# Substitutions in a minibinder against a DUF1840 protein

The target is a DUF1840 domain-containing protein from Comamonadaceae: MLYKFKSKVASDVIMLEPNGRQILALWGRTGEESLRKGILLAADMPVAISALEEAIAKEEAQRAQAALEAQEKGEDTTPTGVSLRQRATPLLDMARRSMAAGKDITWGV

The starting design is a 74-residue minibinder: SLAKREKKLYNKLFNEAKIEAFFLQQRFIADLEKAEKKGKKAEMEKAQDKYFKKHFKMHEKYQKRYEKEKAALQ

Predicted complex (target, then binder):
């Protein structure tokens, strides 16, 4: 299952369902109908962008603390996997451009 | 004005980034279709991870260009 996010002022953003559900939950969309289709209004972009940035900052702080603890133990501190910032950046880019142009973001429609 | 020139610069770079993002997405779709035909869920996740990493590198590239060229307007 794929999510496709659309805005008139940005290229479509596609992601696998688990990643899309995570981001939609950060935007307050947790019911199955709202997860299947919906709209993020241009007026709500500032709040939506802030929600993503707050979640990203939290993960970055958690990763930094984990890396510090690993370093103190002499363990491998090489970053693993794709961070939330990397996973959310396509939608952050879309949201920032949509906010600047007064355009909505949609999925499932 | 400076604000007008900054907006024109922003729109130019946005349009370039939009084109690059489109091709990254098309590559991601192609990789997903290939992985799906093989029934390999792990390969679908790898294709997504690759797309996210490449998109982030593109984002950083355009952000740096914008800041550099914006500073040059002043």
């Amino acid at each position: 299952m794929l999510y496709k996010f659309k805005s008139k002022v940005a290229s479509d953003v596609i992601m696998l369902e688990p990643n899309g559900r995570q981001i939609l939950a950060l935007w307050g969309r947790t019911g199955e109908e709202s997860l299947r289709k919906g709209i993020l209004l241009a007026a709500d972009m500032p709040v939506a962008i802030s929600a993503l940035e707050e979640a990203i900052a939290k993960e970055e702080a958690q990763r930094a603390q984990a890396a510090l603890e690993a370093q103190e133990k002499g363990e491998d501190t090489t970053p693993t996997g794709v961070s939330l910032r990397q996973r959310a950046t396509p939608l952050l880019d879309m949201a920032r451009r949509s906010m600047a142009a007064g355009k909505d973001i949609t999925w499932g429609v | 004005s400076l604000a007008k020139r900054e907006k024109k610069l922003y729109n130019k770079l946005f349009n370039e980034a939009k084109i690059e993002a489109f091709f990254l997405q098309q590559r991601f779709i192609a990789d997903l279709e290939k992985a799906e035909k093989k029934g390999k869920k792990a390969e679908m996740e790898k294709a997504q991870d690759k797309y996210f990493k490449k998109h982030f590198k593109m984002h950083e590239k355009y952000q740096k260009r914008y800041e550099k060229e914006k500073a040059a307007l002043q």

The binder lays two helices across the site. Its first helix runs past target Arg97, a loop spanning Val9 to Asp12, and the strand carrying Ile14 and Leu16. Its second meets target Leu16, Asn19 and Val82, then follows a target helix from Arg85 to Asp93. All the structures and binding effects described here are computed, and none has been measured.

1. The first mutant combines A17Q and D49W. Binder Ala17, in the first helix, has no steady contact with the target, while Asp49, in the second, rests against target Val82. Predicted binding is about the same, and neither substitution is kept. Gln17 only grazes target Asp93 and Arg97, and Trp49, for all its bulk, finds no partner beyond Val82.

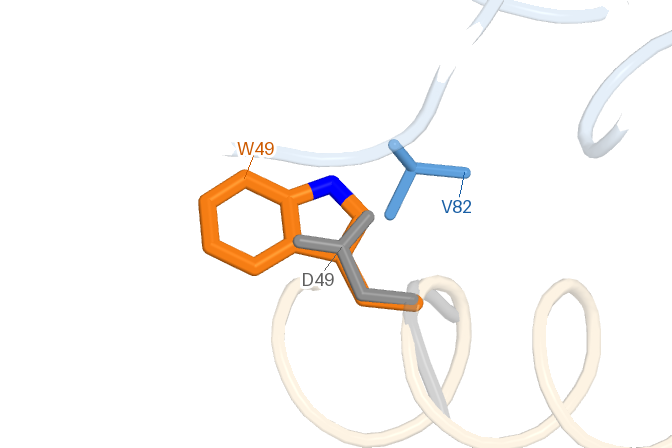
D49W beside target Val82, with the old side chain in gray, the new one in orange and target residues in blue. Each close-up shows one of several predicted models, with close polar atoms joined by dashes; the text counts only contacts that most of the models share.

2. Next come Q25L and F56Y. In the first helix, Gln25 hydrogen-bonds to the backbone of target Asp12 and touches Ile14; in the second, Phe56 lies against target Arg85, Gln86 and Thr89. The pair is predicted to be helpful, making this the best design so far. Leu25 gives up the hydrogen bond and packs against Asp12 and Ile14, while Tyr56 keeps the same neighbors. Leucine may suit the nonpolar Ile14, and a hydroxyl may suit the polar surroundings of position 56, but their effects cannot be separated.

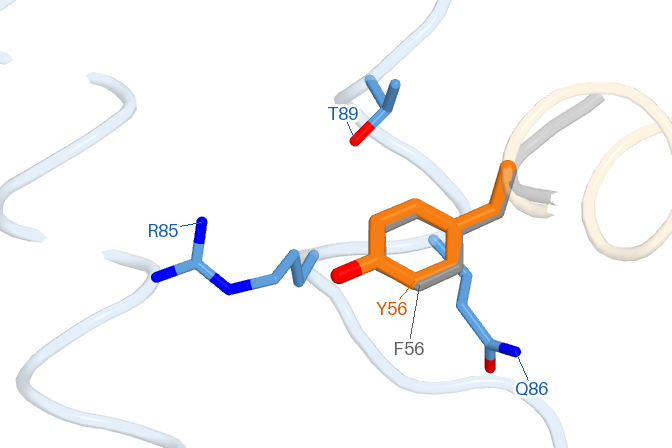
F56Y with target Arg85, Gln86 and Thr89.

3. With Leu25 and Tyr56 carried forward, this mutant adds N11R and F52L. Asn11, in the first helix, only brushes target Arg97, whereas Phe52, in the second, nestles among target Met15, Asn19, Val82, Gln86, Arg87 and Pro90. Predicted binding is weaker. Arg11 makes no steady contact, Leu52 reaches only Val82, Arg87 and Pro90, and binder Gln48 loses a hydrogen bond to Asn19. Leucine probably fills this pocket less well than the aromatic ring.

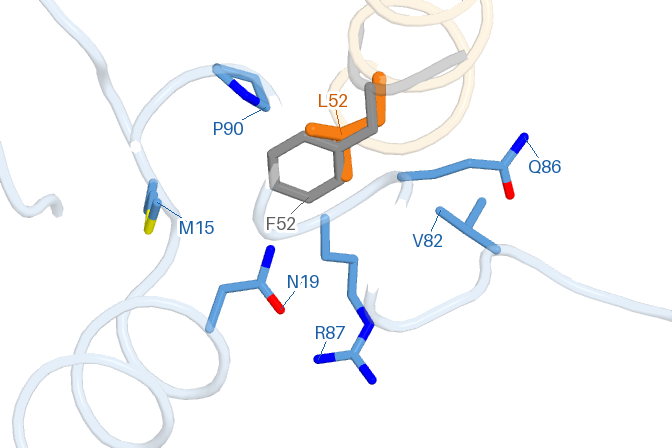
F52L among target Met15, Asn19, Val82, Gln86, Arg87 and Pro90.

4. Q48E and D49S change adjacent residues in the second helix. Gln48 packs against target Leu16 and hydrogen-bonds to its backbone and to Asn19, while Asp49 touches target Val82. The substitutions are predicted to be harmless but bring no gain, so they are not kept. Glu48, close to glutamine in shape, retains the hydrogen bonds. Ser49 scarcely reaches Val82, suggesting that this contact matters little.

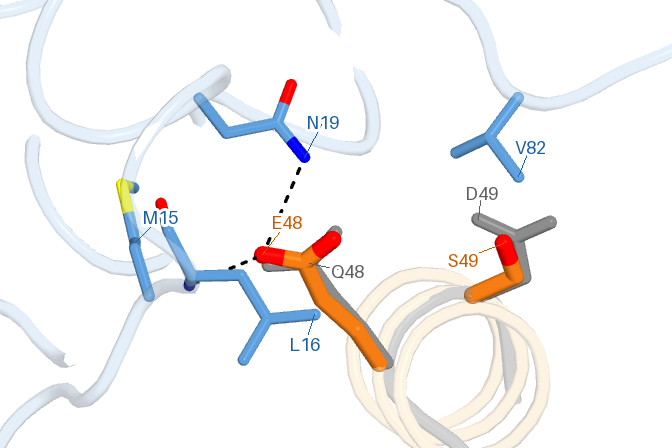
Q48E and D49S with target Met15, Leu16, Asn19 and Val82.

5. M44I alters a second-helix residue lying against target Leu16, and F52P replaces the ring in the pocket between target Met15 and Pro90. This mutant is computed to be highly unfavorable. It cannot be placed on the target with confidence, so its contacts are unknown. Proline is the likelier cause, since it both removes the ring and tends to disrupt a helix.

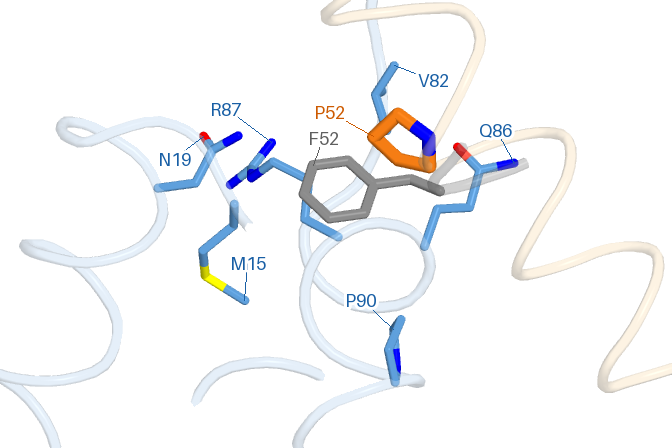
F52P with target Met15, Asn19, Val82, Gln86, Arg87 and Pro90.

6. In F28L with F52D, two rings are replaced: Phe28, which meets target Ile14 from the first helix, and Phe52 in its pocket. The combination is predicted to be harmful. Leu28 hardly touches Ile14. Asp52 contacts target Val82 and forms a salt bridge with Arg87, but the other pocket contacts disappear, as does the bond from binder Gln48 to Asn19. A charge pair seems a poor exchange for broad aromatic packing.

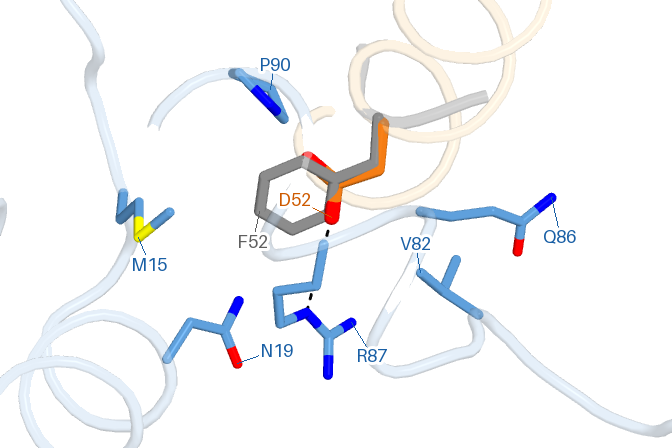
F52D among target Met15, Asn19, Val82, Gln86, Arg87 and Pro90.

7. This mutant carries K18I and Y56E. Lys18, in the first helix, rests on target Ala10, and Tyr56 covers target Arg85, Gln86 and Thr89. Predicted binding is much weaker. Ile18 touches Ala10 and Ser11, while Glu56 hydrogen-bonds to Gln86 but leaves Arg85 and Thr89. Binder Phe52 also loses target Met15. Removing the flat ring from the target helix is a plausible cause, though Ile18 may contribute.

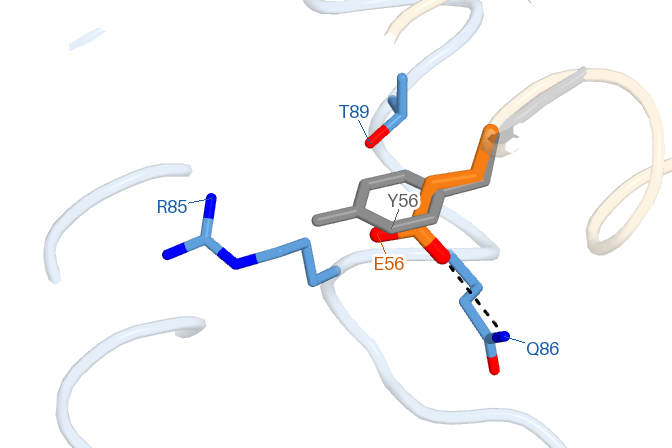
Y56E beside target Arg85, Gln86 and Thr89.

8. Q48L and F52L put leucine in place of Gln48, the hydrogen-bond partner of target Leu16 and Asn19, and of the pocket residue Phe52. Together they are predicted to be very harmful. No reliable bound structure emerges. The loss exceeds that of mutant 3, which also has F52L, so leucine's inability to make side-chain hydrogen bonds at position 48 probably adds to the cost.

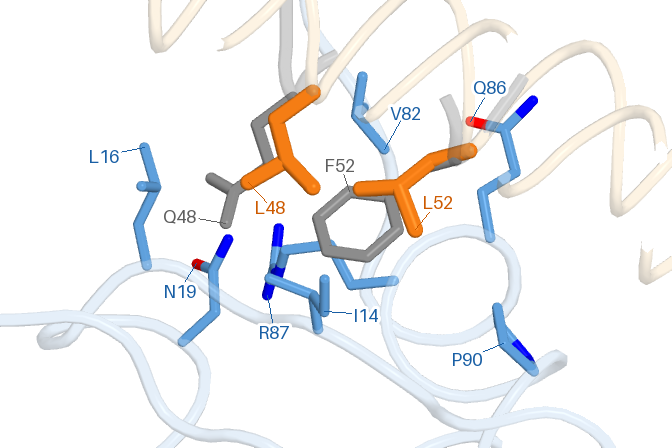
F52L and Q48L with target Ile14, Leu16, Asn19, Val82, Gln86, Arg87 and Pro90.

9. K18R and Y56L return to the lysine on target Ala10 and the tyrosine on target Arg85, Gln86 and Thr89. The result is computed to be unfavorable. Arg18 adds packing and a backbone hydrogen bond at target Val9, but Leu56 no longer reaches Arg85. Binder Phe52 also parts from target Asn19, and binder Lys53 from target Val82. The losses along the second helix appear to outweigh the new contacts at the loop.

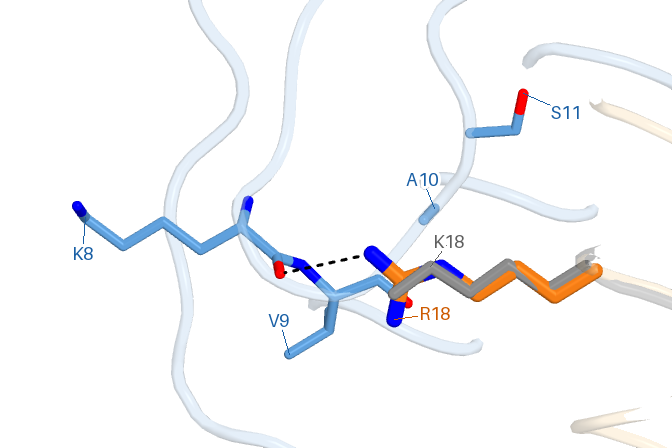
K18R beside target Lys8, Val9, Ala10 and Ser11.

10. F52W enlarges the ring in the pocket by target Val82 and Pro90, while Y56L replaces the ring over target Arg85, Gln86 and Thr89. Predicted binding is far weaker, and the binder's position is too uncertain to show contacts. Since mutant 9 loses less with the same Y56L, tryptophan may be too large or wrongly shaped for the pocket.

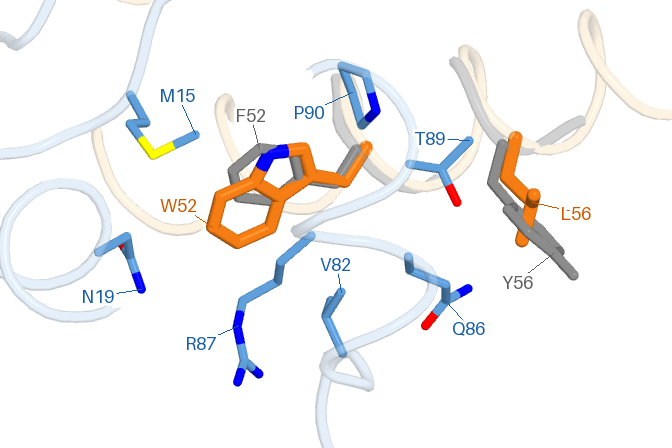
F52W and Y56L with target Met15, Asn19, Val82, Gln86, Arg87, Thr89 and Pro90.

11. Q48E and D49E place glutamates where Gln48 bonds to target Leu16 and Asn19 and where Asp49 meets target Val82. Predicted binding is essentially unchanged, and mutant 2 remains the best design so far. Glu48 again preserves the hydrogen bonds, and Glu49 stays on Val82. Added negative charge at position 48 seems acceptable when length and polarity are preserved.

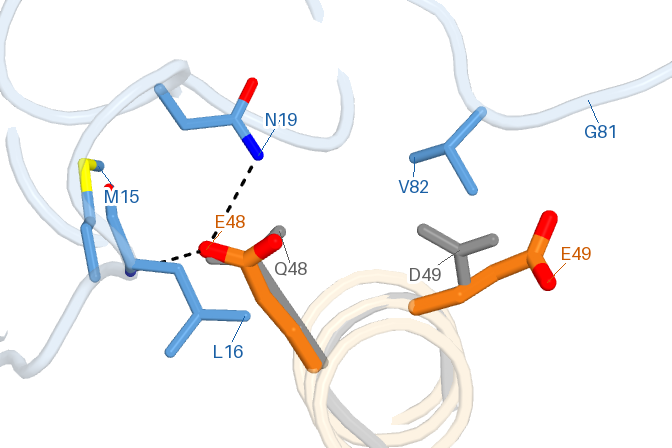
Q48E and D49E with target Met15, Leu16, Asn19, Gly81 and Val82.

12. E45D shortens a second-helix residue that only skims target Leu16, and Q48I replaces the glutamine bonded to Leu16 and Asn19. The pair is computed to be strongly unfavorable. There is no dependable model of this complex. As with Q48L, a nonpolar side chain cannot supply the hydrogen bonds, which is a likely reason; aspartate and isoleucine also favor helices less than the residues they replace.

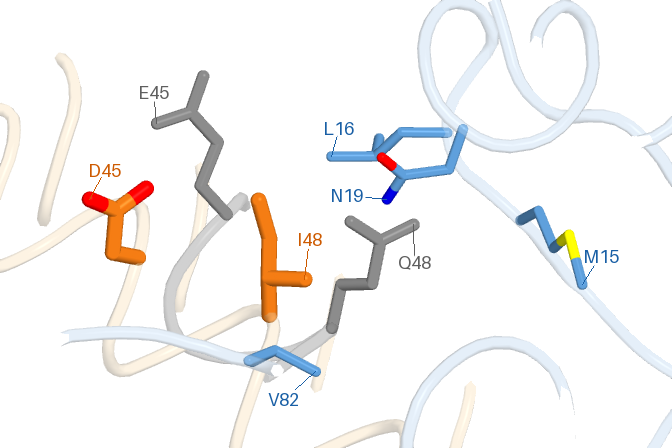
Q48I and E45D with target Met15, Leu16, Asn19 and Val82.

13. N11L and A21L both fall in the first helix, where Asn11 lightly touches target Arg97 and Ala21 just reaches target Ser11. They are predicted to be very harmful. Leu11 has no steady contact, and Leu21 now packs against Ser11. Elsewhere, binder Lys18 loses target Ala10, Leu25 loses target Asp12, and His55 loses its hydrogen bond to target Asp93. The larger residue at position 21 may act as a wedge that holds its neighbors off the target.

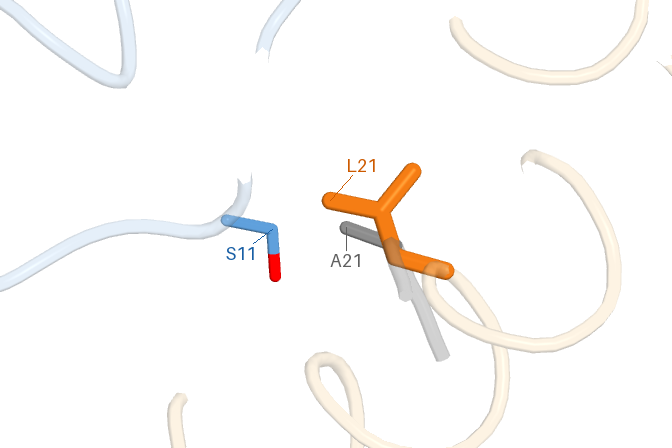
A21L next to target Ser11.

14. F14S and F28L remove two rings from the first helix. In the best design so far, Phe14 lies against target Arg97 and Phe28 against target Ile14. Predicted binding is stronger, and both substitutions are carried forward. Ser14 hydrogen-bonds to Arg97 through its side chain and backbone, while Leu28 only grazes Ile14. Binder Gln48 trades its bond to target Asn19 for one to the Ile14 backbone and gains contact with Met15, and binder Tyr51 settles on target Pro90. A polar partner for Arg97 may explain the gain, although neither substitution is tested alone.

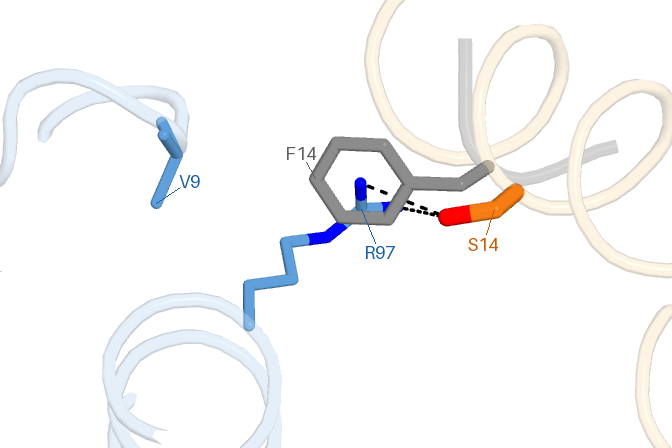
F14S with target Val9 and Arg97.

15. On this new background come A17P and L25V. Binder Ala17 is in faint contact with target Arg97, and Leu25 sits against target Asp12 and Ile14. The mutant is computed to be unfavorable. Pro17 still only brushes Arg97, the shorter Val25 loses Asp12, and binder Ser14 loses its side-chain bond to Arg97. Proline may distort the helix near Ser14, and valine's reduced reach could add to the loss.

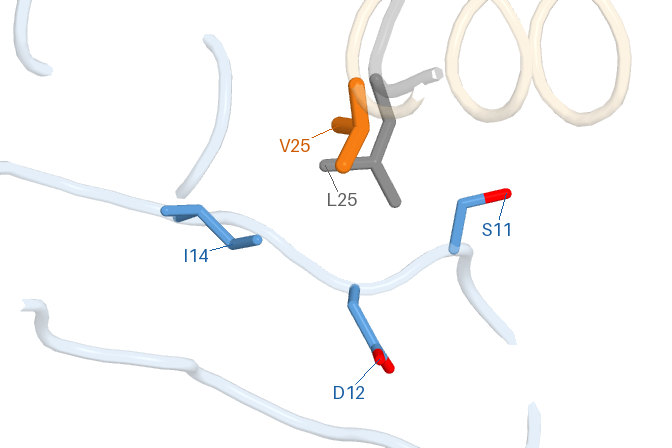
L25V beside target Ser11, Asp12 and Ile14.

16. Y51F removes the hydroxyl from a second-helix tyrosine resting on target Pro90, and F52L replaces its neighbor in the pocket. Predicted binding is much weaker. The binder shifts: Phe51 now meets target Leu16, and Leu52 meets Leu16, Val82 and Arg87. Binder Tyr10 gains contacts with target Ala10, Ser11 and Arg97, but Ser14 loses its bonds to Arg97 and Lys18 leaves Ala10. Together with the other F52L mutants, this suggests that Phe52 helps hold the whole binder in register.

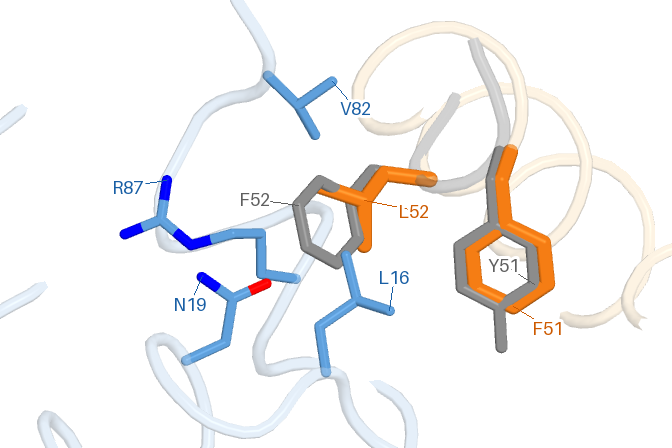
F52L and Y51F with target Leu16, Asn19, Val82 and Arg87, the old binder laid onto the new pose.

The best design overall is mutant 14, which carries F14S, Q25L, F28L and F56Y. Its predicted binding is much stronger than that of the starting design, and its interface is modelled with confidence.

Its sequence is: SLAKREKKLYNKLSNEAKIEAFFLLQRLIADLEKAEKKGKKAEMEKAQDKYFKKHYKMHEKYQKRYEKEKAALQ

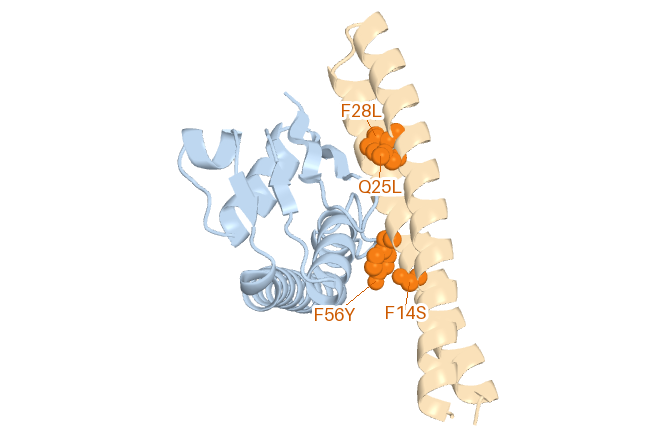
The final complex, with the target in pale blue, the binder in pale orange and side chains that differ from the start as orange spheres.

The predictions favor an interface centered on the binder's second helix. Position 52 calls for phenylalanine in the pocket formed by target Met15, Asn19, Val82, Gln86, Arg87 and Pro90. Position 56 favors an aromatic ring over target Arg85, Gln86 and Thr89, and position 48 favors glutamine or glutamate that can hydrogen-bond to the target strand. Binder His55 and His59 bond to target Asp93, though alternatives there are untested. Position 49 tolerates side chains as different as serine, glutamate and tryptophan.

On the first helix, the favored combination has serine at 14 bonding to target Arg97, a small residue at 21 facing target Ser11, and leucine at 25 reaching target Asp12 and Ile14. Position 28 does not appear to need a ring. Because the substitutions come in pairs, these preferences are inferences, but the predictions argue against leucine, aspartate or tryptophan at 52, losing the ring at 56, nonpolar residues at 48, added bulk at 21, and proline within either helix.